The target is the terminase small subunit from unclassified Caudoviricetes, possibly one domain of it.

Target sequence: MKFAAFQNPAVFELLNRLFVAQVPVKVAYKLSKIQKAVTVESERYQELRMKIVTKHGSKDEAGELIVDEAGNAKLEDGVIEALVEEMRELHDIEVALDNKIKLDDLEKVELSATDLSILEMLDILEE

Starting design, a 79-residue minibinder: GKERKELLKYIKEQIEKALKNPPDSKDMVKFFAEMIFQNPFGEFDSDEKEEFLKAFRKAVAKFKDEKDKKLMEAMIELQ

The predicted pose of the binder on its target:
Amino acid sequence: MKFAAFQNPAVFELLNRLFVAQVPVKVAYKLSKIQKAVTVESERYQELRMKIVTKHGSKDEAGELIVDEAGNAKLEDGVIEALVEEMRELHDIEVALDNKIKLDDLEKVELSATDLSILEMLDILEE
Amino acid sequence: GKERKELLKYIKEQIEKALKNPPDSKDMVKFFAEMIFQNPFGEFDSDEKEEFLKAFRKAVAKFKDEKDKKLMEAMIELQ
Repeated sequence: MKFAAFQNPAVFELLNRLFVAQVPVKVAYKLSKIQKAVTVESERYQELRMKIVTKHGSKDEAGELIVDEAGNAKLEDGVIEALVEEMRELHDIEVALDNKIKLDDLEKVELSATDLSILEMLDILEE
Repeated sequence: GKERKELLKYIKEQIEKALKNPPDSKDMVKFFAEMIFQNPFGEFDSDEKEEFLKAFRKAVAKFKDEKDKKLMEAMIELQ
């Protein structure tokens, strides 16, 4: 799956709903490992994203990043296109999660078609 | 914490302000790159994210500068 998935709020919303669902303890263990793995990859994504932003951010005379009142790096017009291309490269990194669950493990959970599409995108369903 | 929630609220307010009174396309591209690329929608409610992105696409459709339009479309696609 693409690394960009680990910043999608719908992914976290679904996993939180699954984690609090009433499931057997063996299923809860699998879900907790999946949730932890997603959290780790999301943090890695944020770190790499910040490195890309810092690379392109404007610097003052002392070489320090120029930031606005919210802490956002200032960007000159000339760097935005390059920033976008590097972000696309980041988003296209392929990531695999090690843990899977069976759809039958989730029999007591109400899942929408959208929820199933997210689970398929994450590649965490085993046959 | 509290600081993160206040930052998120500030970001949402800036997005709403920009969409209510859109600046020209060059300033909108810069706004998106500086404000949204650095604060991804991953912490937003998924419905809020889709509503904001829909509004940005509507604003981008009115852009006359083709380079600004392509950059905004690319940045929106990456969300």

All structures here are computed, and the effect of each mutation is inferred from how favorably a structure prediction model rates the interface; nothing has been measured, and whether any design really binds is unknown.

The first round combines E34Q in helix 2 with N39E in the loop that follows it. Together they are predicted to weaken binding relative to the starting design, which remains the best design so far. E34 lies against target K74 and L75 and hydrogen-bonds to the backbone of L75; Q34 keeps that bond but loses contact with K74. N39 hydrogen-bonds to target N72, whereas E39 only just reaches target R49. The lost polar contact at position 39 may contribute, but the pair cannot be separated.

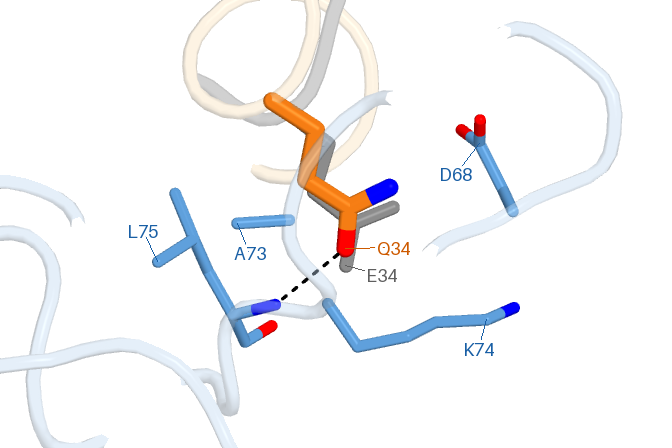
E34Q beside target residues D68, A73, K74 and L75, with the old side chain in gray, the new one in orange and the target's residues in blue. Here and below, any dashes link polar atoms that lie close in one sampled model; the text goes by what most predictions agree on, which may be fewer bonds.

The second round pairs F37G, near the end of helix 2, with G42A in the loop before helix 3. Predicted affinity rises, and both mutations are carried forward. F37 packs against target L83, V84 and M87, and its backbone hydrogen-bonds to target R49; G37 gives all of this up and merely skirts target M50 and V53. At position 42, a backbone hydrogen bond to target Q7 is replaced by side-chain packing on the same residue. Nearby, binder N39 now hydrogen-bonds to target Q7 and Q46. The contacts do not explain why losing a large aromatic side chain should help.

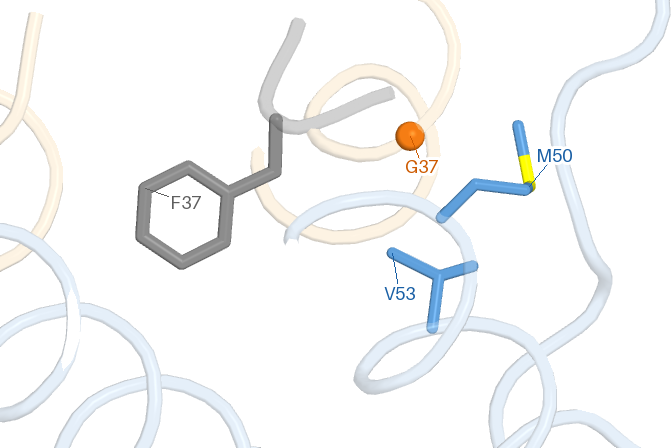
F37G near target residues M50 and V53, with the old binder laid onto the new pose.

The third round joins A42Y to S46I, at the start of helix 3. The pair is expected to reduce affinity sharply, so neither mutation is kept. Y42 gains contacts, packing on target Q7 and F12 and hydrogen-bonding to target S42. S46 hydrogen-bonds to target E13 through both its side chain and its backbone; I46 packs on target P9, A10 and E13 but makes neither bond. A plausible reason is that an oily side chain cannot satisfy the charged E13.

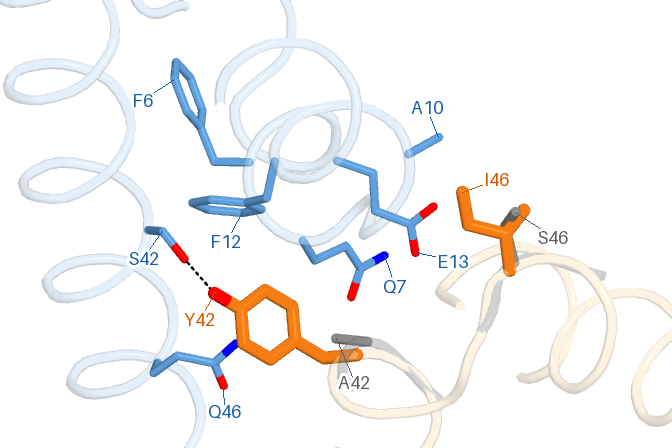
A42Y and S46I among target residues F6, Q7, A10, F12, E13, S42 and Q46.

The fourth round tests E34F together with K67R in helix 4. Computed binding goes down, and the best design so far is unchanged. R67 forms a salt bridge with target E81, which K67 only grazes. F34, however, loses the packing on target A73, K74 and L75 and the hydrogen bond to the backbone of L75, ending up at the edge of D68. Phenylalanine's side chain cannot make that hydrogen bond, which may outweigh the new salt bridge.

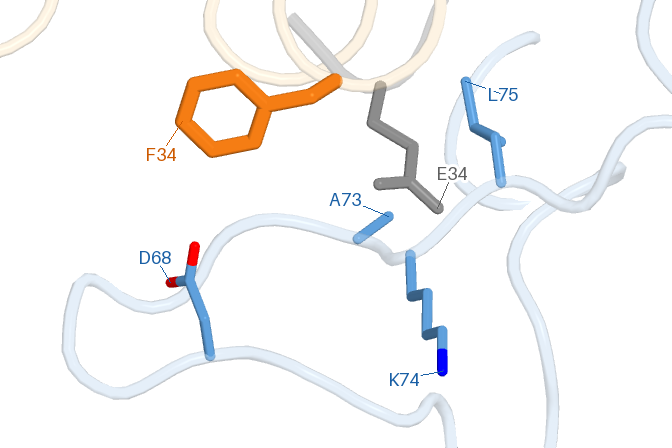
E34F with target residues D68, A73, K74 and L75.

The fifth round combines K30F in helix 2 with K49E in helix 3. Predicted affinity falls steeply, and the mutations are dropped. In the best design so far, K30 forms a salt bridge with target D77 and K49 packs on target P9. The model no longer places the variant reliably on the target, so its new contacts cannot be read. Replacing a positive side chain with a neutral one opposite D77 is a likely part of the problem, though K49E may share the blame.

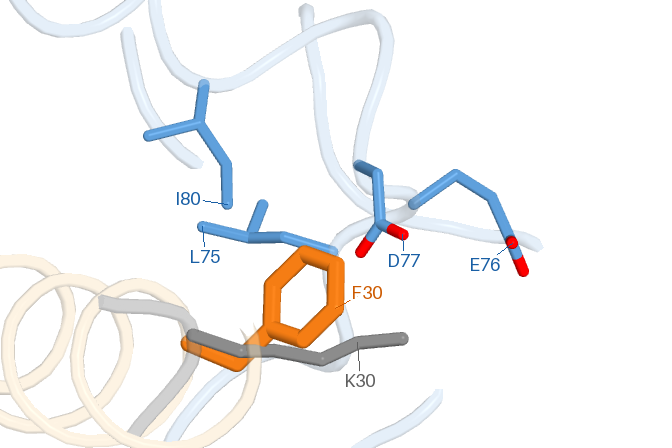
K30F near target residues L75, E76, D77 and I80, with the variant laid onto the earlier design's pose.

The sixth round repeats K49E, now alongside A33E in helix 2. This pair, too, is predicted to weaken binding severely, and the best design so far stands. A33 is a small residue resting on target I80, and K49 again starts out against P9. Here as well the variant has no dependable placement. A charged side chain probably suits the greasy surface of I80 poorly, but the round does not isolate A33E from K49E.

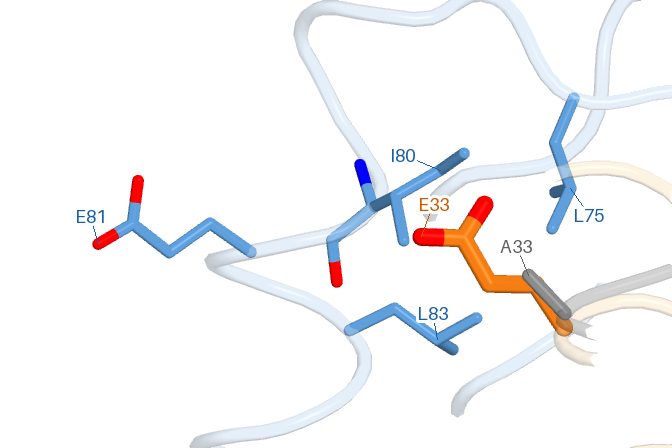
A33E near target residues L75, I80, E81 and L83, with the variant laid onto the earlier design's pose.

The seventh round brings together L7W in helix 1 and I36G in helix 2. Computed binding is essentially unchanged, so the pair is not adopted. L7 packs on target A70; W7 does the same and adds a hydrogen bond to the backbone of A70. At position 36 the contact is a backbone hydrogen bond to target R49, which glycine retains. With the main contacts at both positions preserved, the flat result is unsurprising.

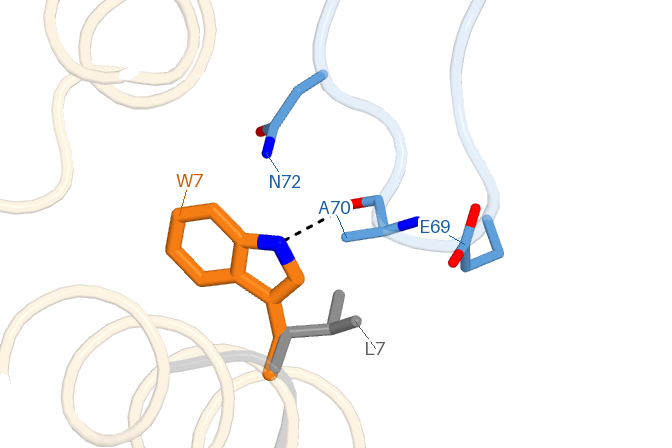
L7W beside target residues E69, A70 and N72.

The eighth round pairs V29I in helix 2 with N39Q in the loop. It is expected to reduce affinity by a large margin, leaving the best design so far in place. I29 still packs on target I80, as V29 does. N39 hydrogen-bonds to target Q7 and Q46 and packs on R49; Q39 swaps these for a hydrogen bond to target N72. The two residues carry the same polar group, so the extra length of glutamine may be what disturbs this network.

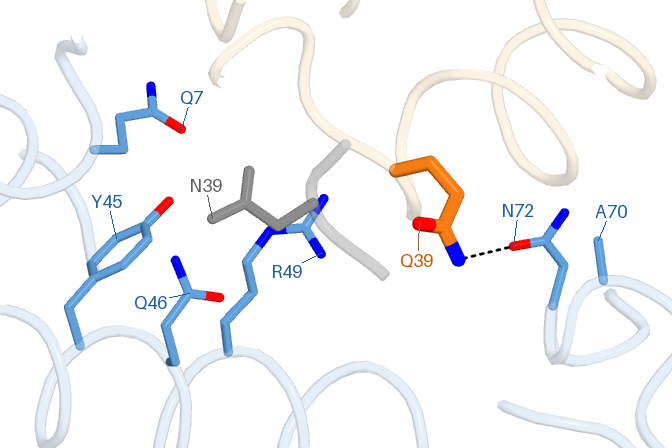
N39Q among target residues Q7, Y45, Q46, R49, A70 and N72.

The ninth round combines F44L, in the loop before helix 3, with L71G in helix 4. Predicted affinity drops heavily, and neither mutation is carried forward. F44 only brushes target P9 and E13, while L71 packs on target I80, E81 and V84. The variant's position on the target is not confidently predicted. Glycine has no side chain to cover I80 and V84, which probably matters, although F44L cannot be excluded.

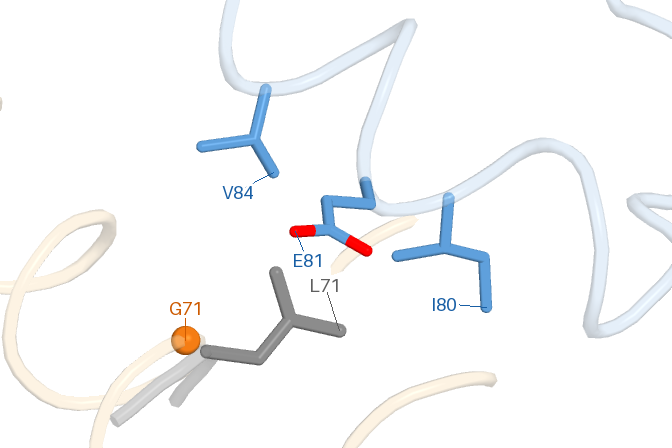
L71G near target residues I80, E81 and V84, with the variant laid onto the earlier design's pose.

The tenth round returns to L71 with L71Y, paired with K30M. Binding is again predicted to be much weaker, and the best design so far does not change. K30M removes the positive charge that pairs with target D77, as K30F does. L71Y puts a larger, partly polar ring where leucine packs on I80, E81 and V84. The model finds no trustworthy placement, so the two effects cannot be told apart; the lost charge is one probable cause.

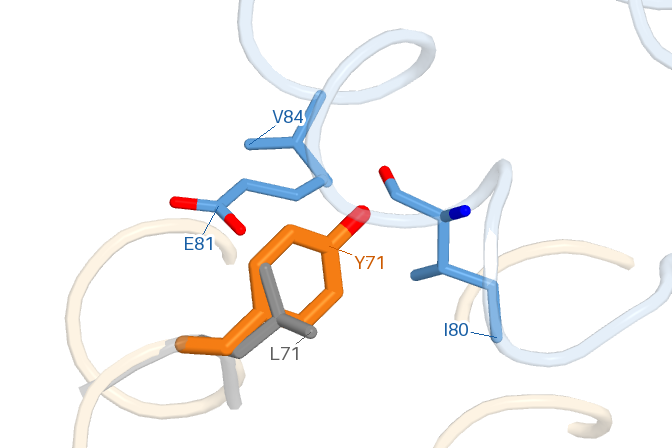
L71Y near target residues I80, E81 and V84, with the variant laid onto the earlier design's pose.

The eleventh round joins A33M to A74Q in helix 4. Computed binding goes down markedly, and the pair is set aside. M33 reaches more of the target than A33 does, packing on L83 and V84 as well as I80. Q74 stays at the margin of target V84 and R88, like A74. Elsewhere, L71 loses its packing on V84 and N39 its hydrogen bond to Q7. The bulk of methionine may push neighboring contacts out of place.

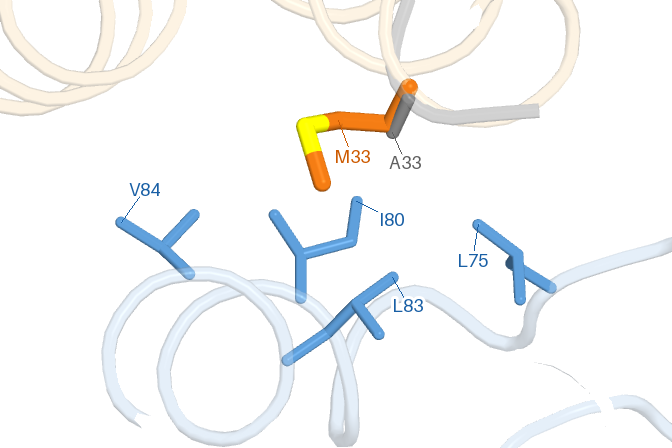
A33M with target residues L75, I80, L83 and V84.

The twelfth round tests F41N, in the loop, with S46Q. The pair is predicted to weaken binding strongly, and the best design so far is retained. F41 lies at the fringe of target Q7 and P9, and N41 holds no lasting contact. S46 loses everything when it becomes Q46: the packing on P9 and A10 and both hydrogen bonds to E13. Glutamine is polar too, so its larger size may be the difficulty here.

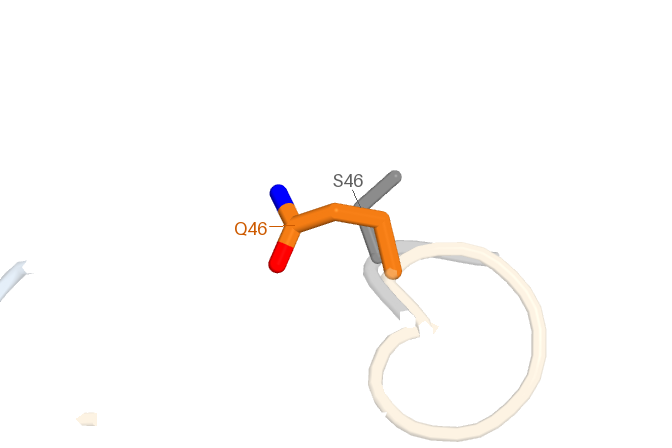
S46Q, with the old binder laid onto the new pose and no target residue close enough to be drawn.

The thirteenth round pairs N39F with L78R, near the end of helix 4. Predicted affinity falls far below that of the best design so far, which is kept. N39 supplies hydrogen bonds to target Q7 and Q46, and L78 packs on target V84, M87, R88 and H91. The variant is not placed with confidence. An arginine beside target R88 would set two positive charges against each other, a reasonable but unisolated explanation.

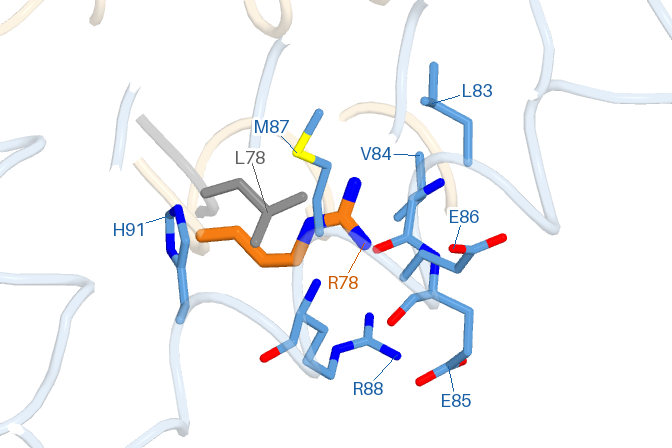
L78R near target residues L83, V84, E85, E86, M87, R88 and H91, with the variant laid onto the earlier design's pose.

The fourteenth round combines K30R with E34Q, both in helix 2. It is predicted to strengthen binding, and both mutations join the best design so far. R30 preserves the salt bridge with target D77. Q34 keeps its hydrogen bond to the backbone of L75 and its packing on K74 and L75, losing only the contact with A73. E34Q also appears in the weaker first round, there alongside N39E, so its effect may depend on its company. The contacts barely change and do not account for the gain.

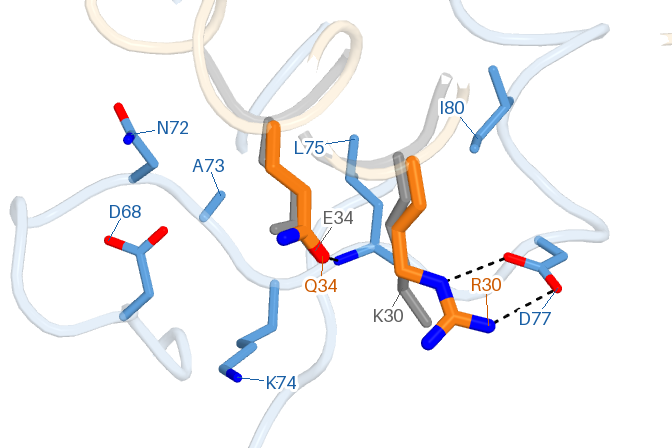
E34Q and K30R with target residues D68, N72, A73, K74, L75, D77 and I80.

The fifteenth round joins L7A to Q79V at the binder's C-terminus. Computed binding goes down substantially, so the mutations are not kept. V79 stays on the periphery of target Q7 and R49, just as Q79 does. A7, by contrast, loses the packing on target A70. Alanine is probably too small to reach it, although N39 also gives up hydrogen bonds to Q46 and R49.

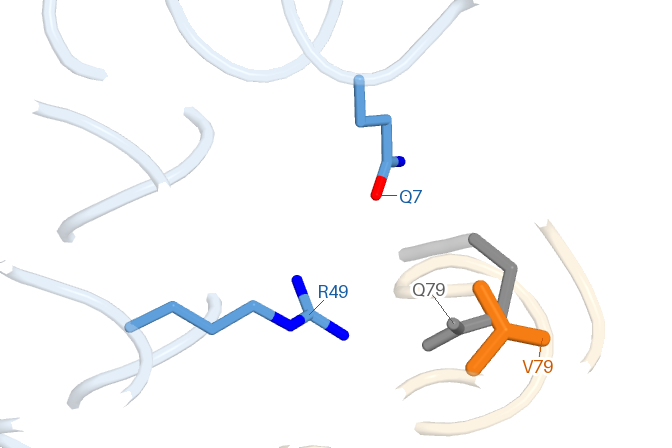
Q79V near target residues Q7 and R49.

The sixteenth round pairs Q14R in helix 1 with M35L in helix 2. Together they are expected to reduce affinity, and the best design so far holds. Neither position matters much at the interface: R14 comes just within range of target N72, while L35 gives up a similarly marginal contact with it. Packing weakens elsewhere, at K26 on D77, V29 on I80 and Q34 on K74. Why these two mutations would cause that is not evident from the contacts.

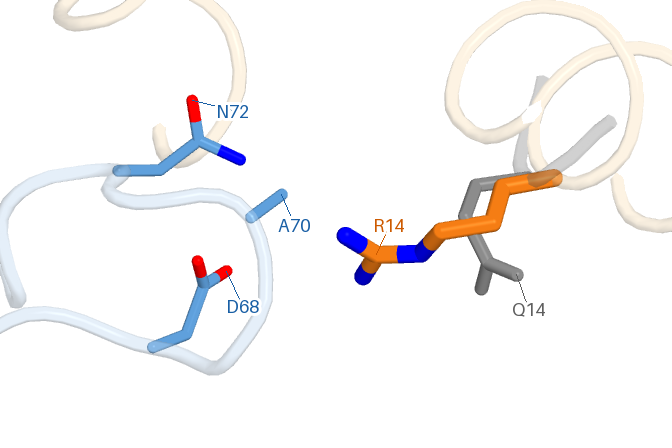
Q14R near target residues D68, A70 and N72.

The seventeenth round tests Q38G, at the end of helix 2, with D45T in the loop before helix 3. The pair is predicted to weaken binding and is not carried forward. Q38 hydrogen-bonds to the backbone of target G71 and packs on G71 and N72; G38 has no side chain to do either and only grazes N72. D45T removes a negative charge close to target E13, which looks favorable on paper. The loss at position 38 may therefore weigh more.

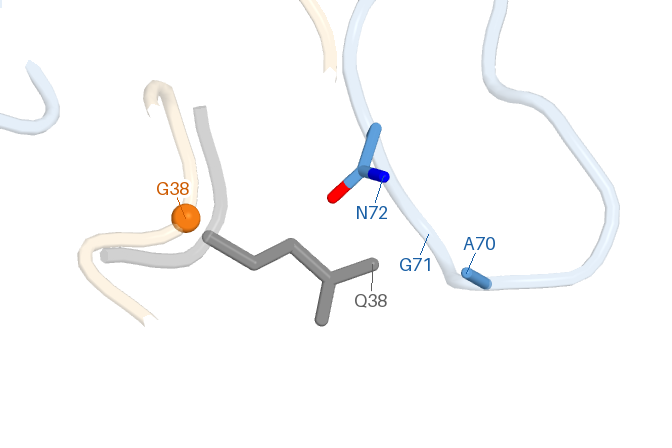
Q38G beside target residues A70, G71 and N72.

The best design overall is the one from the fourteenth round, which carries K30R, E34Q, F37G and G42A and is predicted to bind better than the starting design.

Final design: GKERKELLKYIKEQIEKALKNPPDSKDMVRFFAQMIGQNPFAEFDSDEKEEFLKAFRKAVAKFKDEKDKKLMEAMIELQ

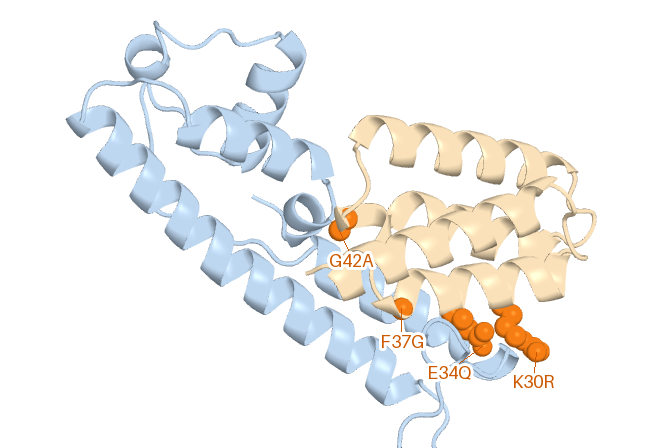
The whole final complex, with the target in pale blue, the binder in pale orange and the side chains that differ from the start as orange spheres.

For this target, the predictions favor a positive side chain at binder position 30, facing D77: arginine and lysine both form the salt bridge, while phenylalanine and methionine appear only in much weaker pairs. Around target I80 and V84 they favor a small alanine at 33 and leucine at 71. Leucine at 78 suits the surface by V84 and M87, and a positive charge there, near R88, is best avoided. Position 7 seems to need enough hydrophobic bulk to cover A70, which leucine and tryptophan provide.

Polar contacts call for closely fitted side chains: serine at 46 for E13, asparagine at 39 for Q7, Q46 and R49, and glutamine at 38 for the backbone of G71. At 34, glutamine or glutamate can bond to the backbone of L75, and phenylalanine cannot. K49E is best avoided, and glycine at 37 is acceptable despite its lost contacts. Since every round changes two residues at once, these preferences remain tentative for any single position.